The surface covered by the binder was a stretch of helices on an actinomycete tetratrico peptide repeat group 5 domain-containing protein. It ran from a tryptophan set among acidic residues to a broad nonpolar patch rich in alanine, leucine and phenylalanine.

Target sequence: MTTWQSRIDDVWARADEVEPSELVRLVDEAVGDAPAGPAAFERAGSFDATDRPELAEPLYREALRHRLDPEVRARAVIQLASTVRNLGRPDEAVTLLTDLLDDDAAGLGDAAVAFRALALADLGDERRGLADVLAAFAPHLPAYTRSVSAYAEELGAQGTKR

Starting minibinder, 74 residues: MRRRRRSSSKSRRLFLMMRRLFSAMAAVRASSSSSSSSSSSSSDDADAIKARLSELIAEFLSEIISLILERKEE

The binder's first helix reached from target W12 and A49 to L108, while its second lay along target A114, L118, V133 and F137. All structures and binding effects described here were computed, and confirming them would take experiments. Each set of edits was made to the binder, starting from the best design so far, and was carried forward only where stated.

## Design 1

The binder with F60Y/L69M/R71Q was a weaker predicted hit than the starting design. In the second helix, F60 had rested against target A111, A114 and F115, L69 had grazed target L130, and R71 had formed a salt bridge with target D122. The variant could not be placed reliably, so a buried hydroxyl and a lost charge pair were only possible causes.

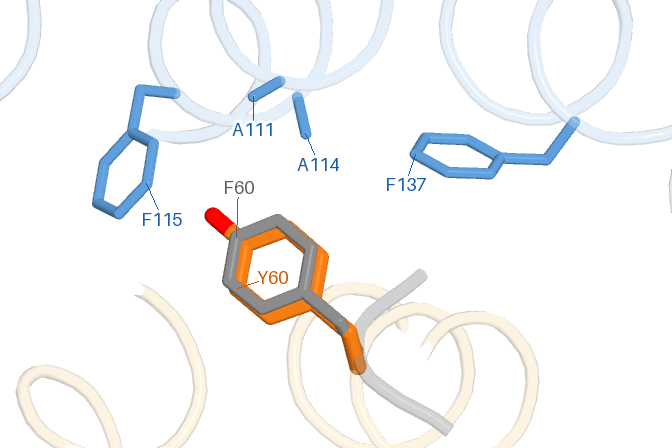
F60Y beside target A111, A114, F115 and F137, with the old side chain gray, the new one orange and target residues blue. Dashes in these pictures mark polar contacts in a single prediction; the discussion ignores those that don't recur across predictions.

## Design 2

Predicted binding for R4F/L16H/M25L seemed lower than for the starting design. Binder L16 had packed against target W12 and A15, whereas the more polar histidine only skimmed the surface, and binder R20 lost its salt bridge to target D16. Loop position 4 stayed peripheral and L25 still met target L108, making position 16 the likeliest cause.

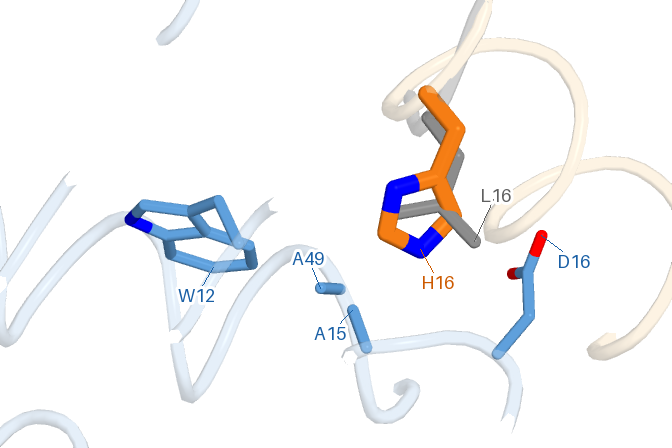
L16H beside target W12, A15, D16 and A49.

## Design 3

Introducing F15K/L69V brought a decline in predicted binding. In the first helix, the F15 ring had covered target W12, G45, D48 and A49. Lysine paired with target D48 and hydrogen-bonded to S82, but left W12 and G45, apparently a poor exchange. Binder position 69 lost only a marginal contact.

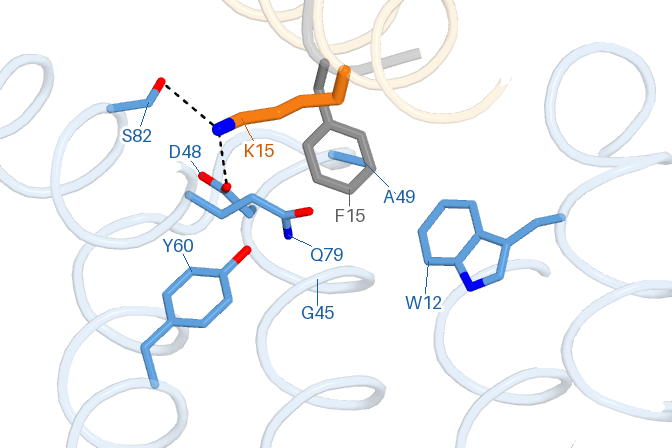
F15K among target W12, G45, D48, A49 and S82.

## Design 4

With F15S/K72V, the binder was modelled as a weaker hit than the starting design. Of the ring's former partners, the small serine reached only target A49. Binder V72 and I68 settled against target E126, but this probably could not repay the lost packing.

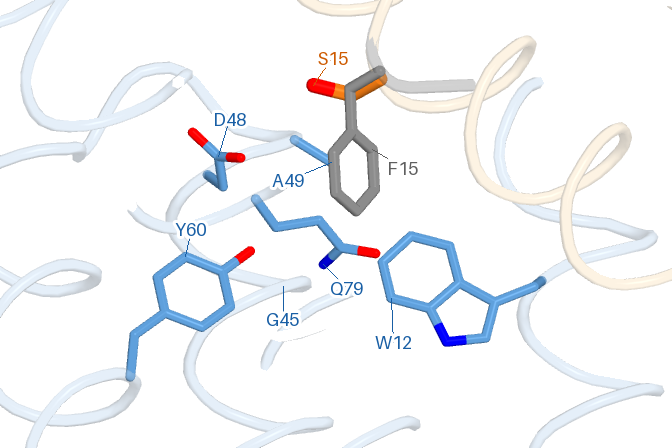
F15S among target W12, G45, D48 and A49.

## Design 5

Computed binding strength for R29E/L61K was far lower than for the starting design, and no dependable bound structure emerged. Binder R29 had paired with target E71, and binder L61 had lain against target V133 and F137. Either repulsion between acids or a charge on the nonpolar patch could have been responsible.

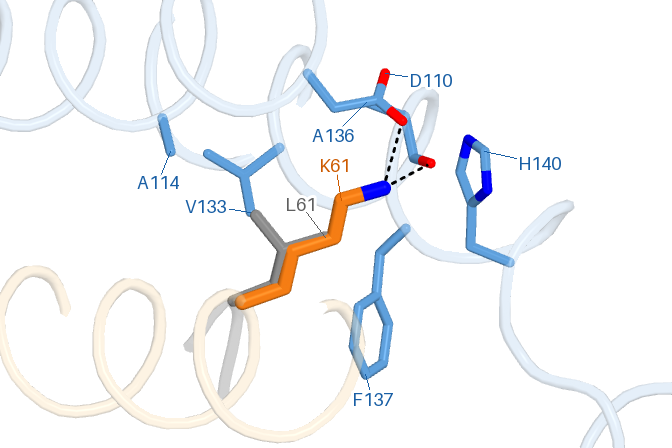
L61K near target D110, V133, A136 and F137.

## Design 6

Introducing R12F/R19Y/A58E gave essentially no shift in predicted binding. Binder F12 gained packing against target A15, D16 and A49, while Y19 traded a salt bridge with target E42 for a hydrogen bond to D9. Binder L16 slipped off target W12, and E58 stayed at the margin. Gains and losses may have cancelled.

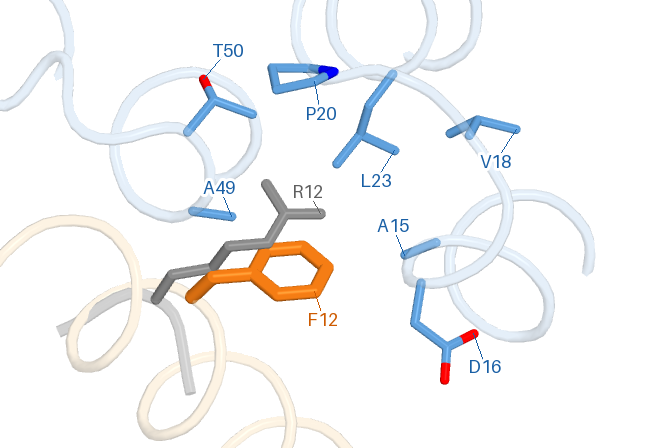
R12F near target A15, D16 and A49.

## Design 7

The R12Q/L16M/K72R binder was predicted to be a hit comparable to the starting design. Methionine preserved leucine's contacts with target W12 and A15, as might be expected of another flexible nonpolar chain. Binder Q12 met target A49 and binder R72 met target E126, without evident benefit.

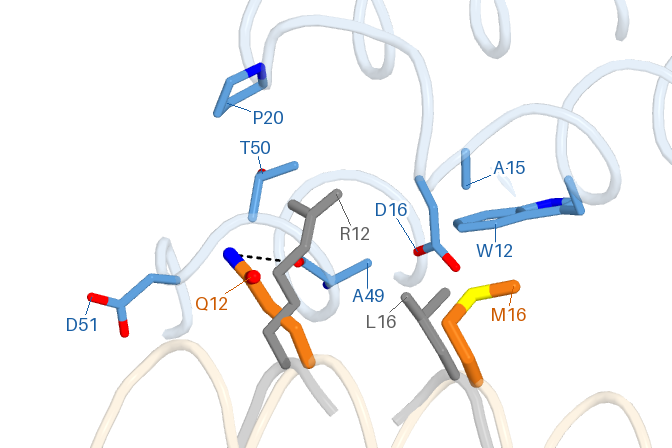
R12Q and L16M beside target W12, A15 and A49.

## Design 8

Modelled binding for F15M/F22W/R29Y appeared lower than for the starting design. Binder M15 retained much of the ring's footprint, but W22 no longer reached target I78, and Y29 gave up the salt bridge to target E71. The loss could not be assigned among these first-helix edits.

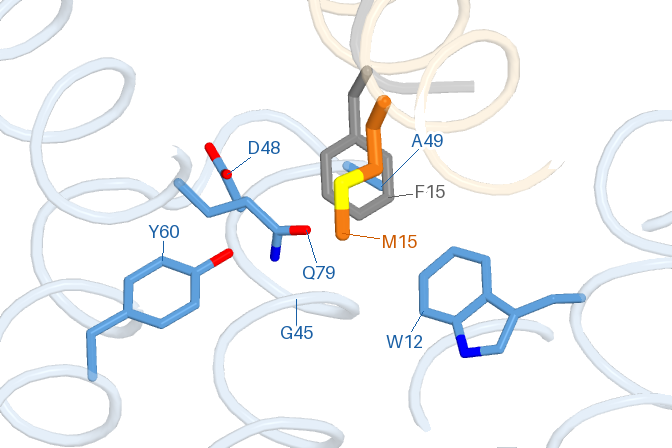
F15M among target W12, G45, A49 and Q79.

## Design 9

Introducing S8I/R29W led to a decline in computed binding. Binder I8 touched target D51 just as serine had. Tryptophan lay against target E71 and A106 but could not replace arginine's charge, suggesting that this site preferred an ion pair to bulk.

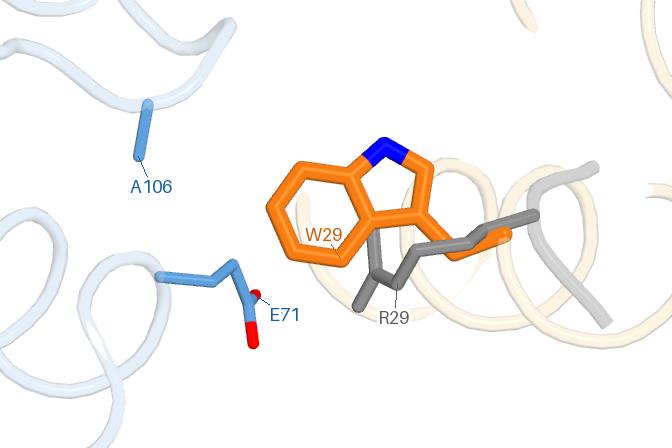
R29W beside target E71 and A106.

## Design 10

The binder carrying R29H/I64L was a weaker predicted hit than the starting design. Histidine lost the bridge to target E71, and the differently branched leucine kept target L118 but not A114. Packing shifted elsewhere too, with binder L14 leaving target F115 and binder L61 leaving target F137, so the cause may have been spread out.

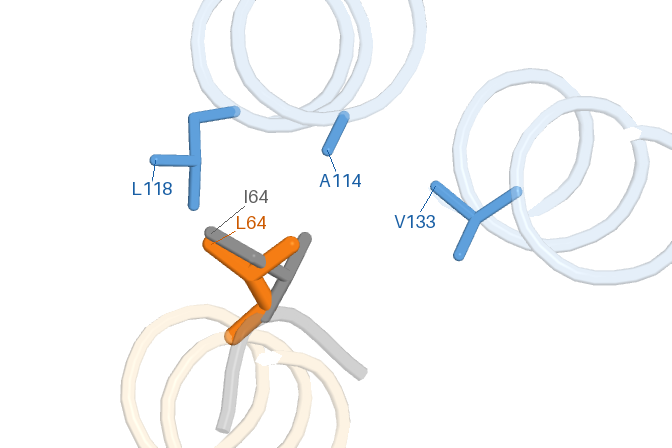
I64L beside target A114, L118 and V133.

## Design 11

Predicted binding for I49L/R71K seemed level with that of the starting design. Binder position 49 made no lasting contact in either form. Lysine kept the salt bridge to target D122 while losing a hydrogen bond to the backbone of A121, which suggested that this bond was dispensable.

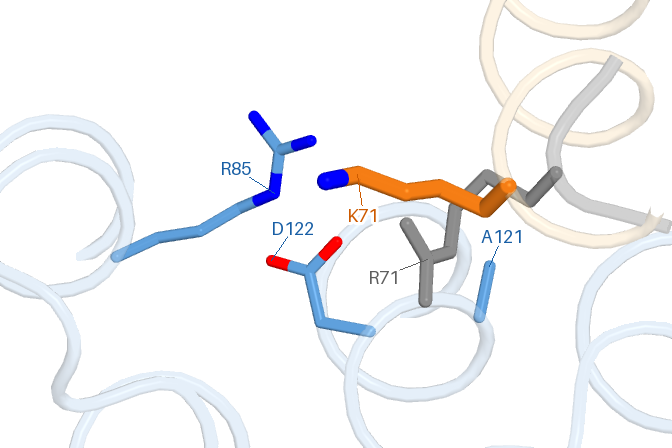
R71K near target R85, A121 and D122.

## Design 12

Introducing M18L/M25R produced an improvement in predicted binding over the starting design. Binder L18 stayed against target F115 and released Q79. At position 25, methionine's packing on target L108 gave way to arginine's salt bridge with D110 and hydrogen bond to the G107 backbone. These polar links plausibly helped, although neither edit was tested alone. Both were carried forward.

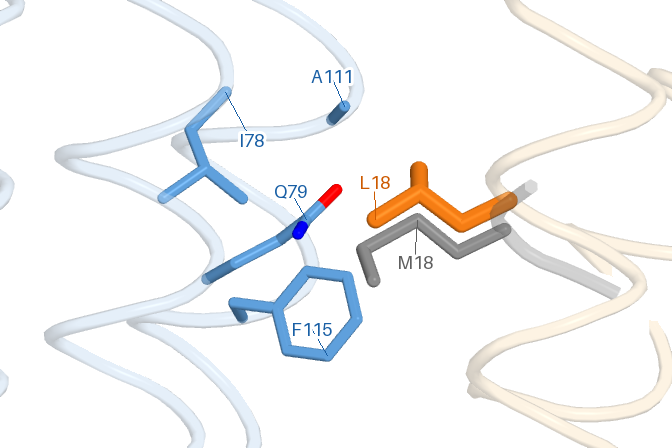
M18L among target I78, Q79, A111 and F115.

## Design 13

The binder with F22Y/I64V/K72M was a stronger predicted hit than design 12, the best design so far. Binder Y22 kept target R75 but left L108 and A111, V64 preserved isoleucine's contacts, and M72 added nonpolar packing against target L130. Binder R25 meanwhile switched its salt bridge from target D110 to E71. The gain could not be traced to one edit, and all three were retained.

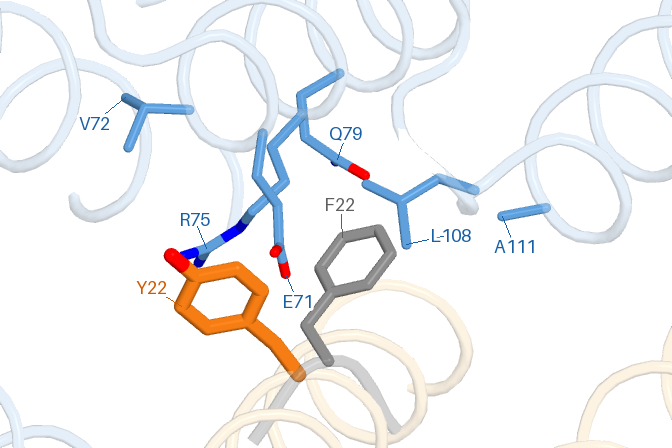
F22Y near target E71, R75, Q79 and L108.

## Design 14

Computed binding for F15R/R25K/R71K was far lower than for design 13. Binder R15 paired with target D48 but abandoned W12, G45, A49 and Q79. Binder K25 lost the bridge to target E71 and the backbone hydrogen bonds to A106 and G107. Since R71K had been tolerated earlier, the two first-helix edits were the likelier causes.

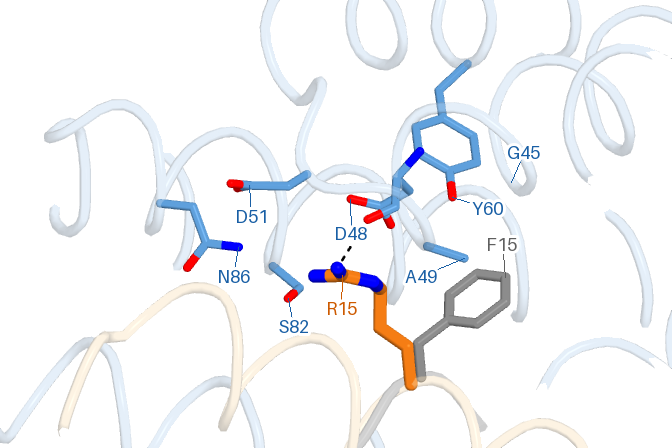
F15R among target G45, D48, A49 and D51.

## Design 15

Introducing S7L/R12F/L14A into design 13 caused a large decline in predicted binding. Binder R12 had by now been donating hydrogen bonds to the backbone of target A15 and A49, which a phenyl ring could not do. That may explain why R12F had passed in design 6, when the arginine was scarcely engaged. Binder A14 also offered target F115 a smaller surface, while loop residue L7 made no stable contact.

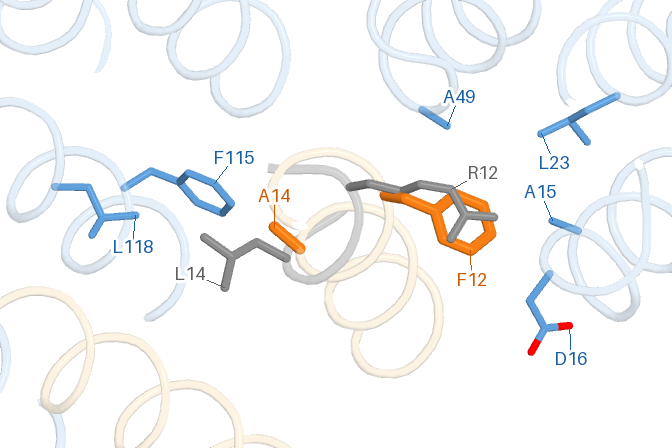
R12F and L14A near target A15, D16, A49 and F115.

## Design 16

With L18W/I68H/M72V, the binder was modelled as a far weaker hit than design 13. Binder L18 had contacted target F115, I68 had contacted target A117, and both I68 and M72 had covered target E126 and L130. Crowding at position 18 or polarity at 68 might have interfered, but the variant's placement was too uncertain to tell.

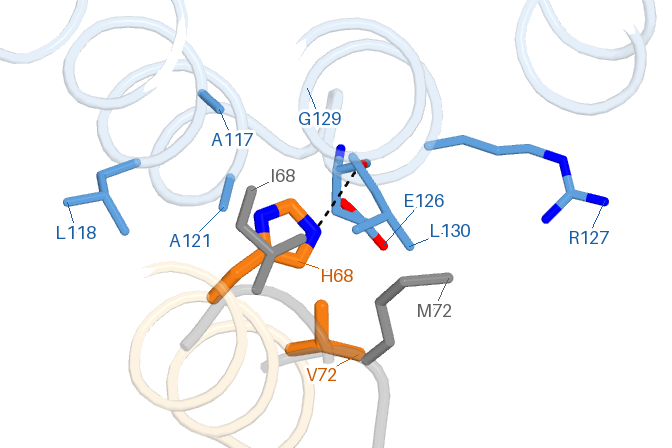
I68H and M72V near target A117, E126 and L130.

## Design 17

Expected binding strength for F15K/R25K/R71K was far lower than for design 13. Binder K15 bridged to target D48 and hydrogen-bonded to T83 but left W12. Binder K25 again lacked arginine's polar links, while K71 held target D122. As before, a new ion pair apparently did not make up for what was removed.

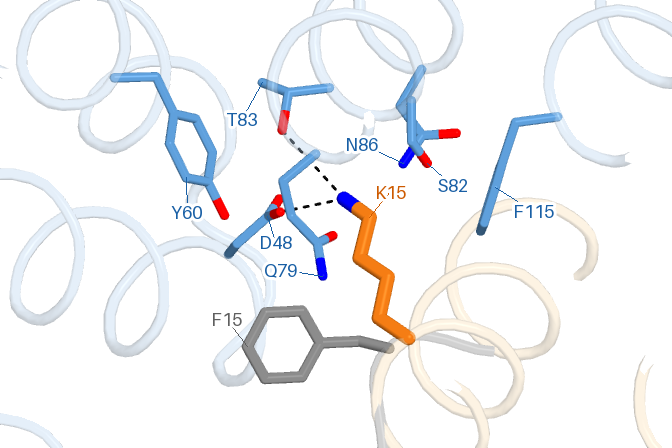
F15K near target D48, Q79 and T83.

## Design 18

Introducing F60L/L67I improved predicted binding over design 13, and both edits were kept. Binder L60 met target A111, A114 and F115, as phenylalanine had, and I67 remained on target L118. These unchanged partners did not explain the gain. A subtle reseating may have contributed, since binder Y22 acquired a hydrogen bond to target Q79.

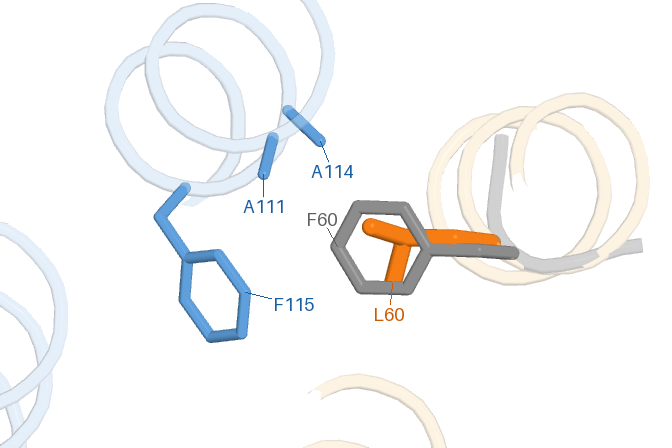
F60L against target A111, A114 and F115.

## What the predictions favored

Design 18 was the best overall, with far stronger predicted binding than the start. It carried M18L/F22Y/M25R/F60L/I64V/L67I/K72M.

Final sequence: MRRRRRSSSKSRRLFLMLRRLYSARAAVRASSSSSSSSSSSSSDDADAIKARLSELIAELLSEVISIILERMEE

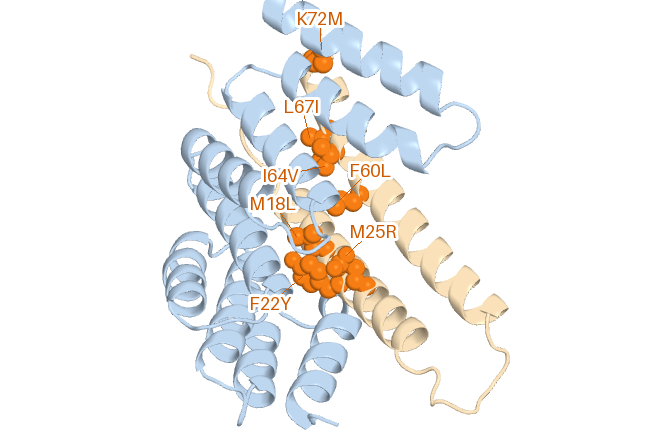
The final complex, with the target pale blue, the binder pale orange and the side chains that differ from the start as orange spheres.

Because edits always came in groups, the preferences at single positions remained inferences. On the binder's first helix, the predictions favored phenylalanine at 15 over target W12, G45 and A49, leucines at 14 and 18 against target F115, and tyrosine at 22 beside target R75 and Q79. Arginines surrounded this core. Those at 25 and 29 paired with target E71, and those at 12 and 25 hydrogen-bonded to the target's backbone.

On the second helix, the predictions favored medium-sized aliphatic side chains at 60, 61, 64, 67 and 68, which joined the unedited I65 over the nonpolar patch around target A114, L118, L130, V133 and F137. Methionine suited position 72, and a positive charge at 71 matched target D122.

The changes to avoid, judging by the designs with weaker predicted binding, were replacing binder F15, even to gain a salt bridge, removing the positive charge at 29, exchanging arginine for lysine at 25, and putting polar or charged groups at 60, 61 or 68.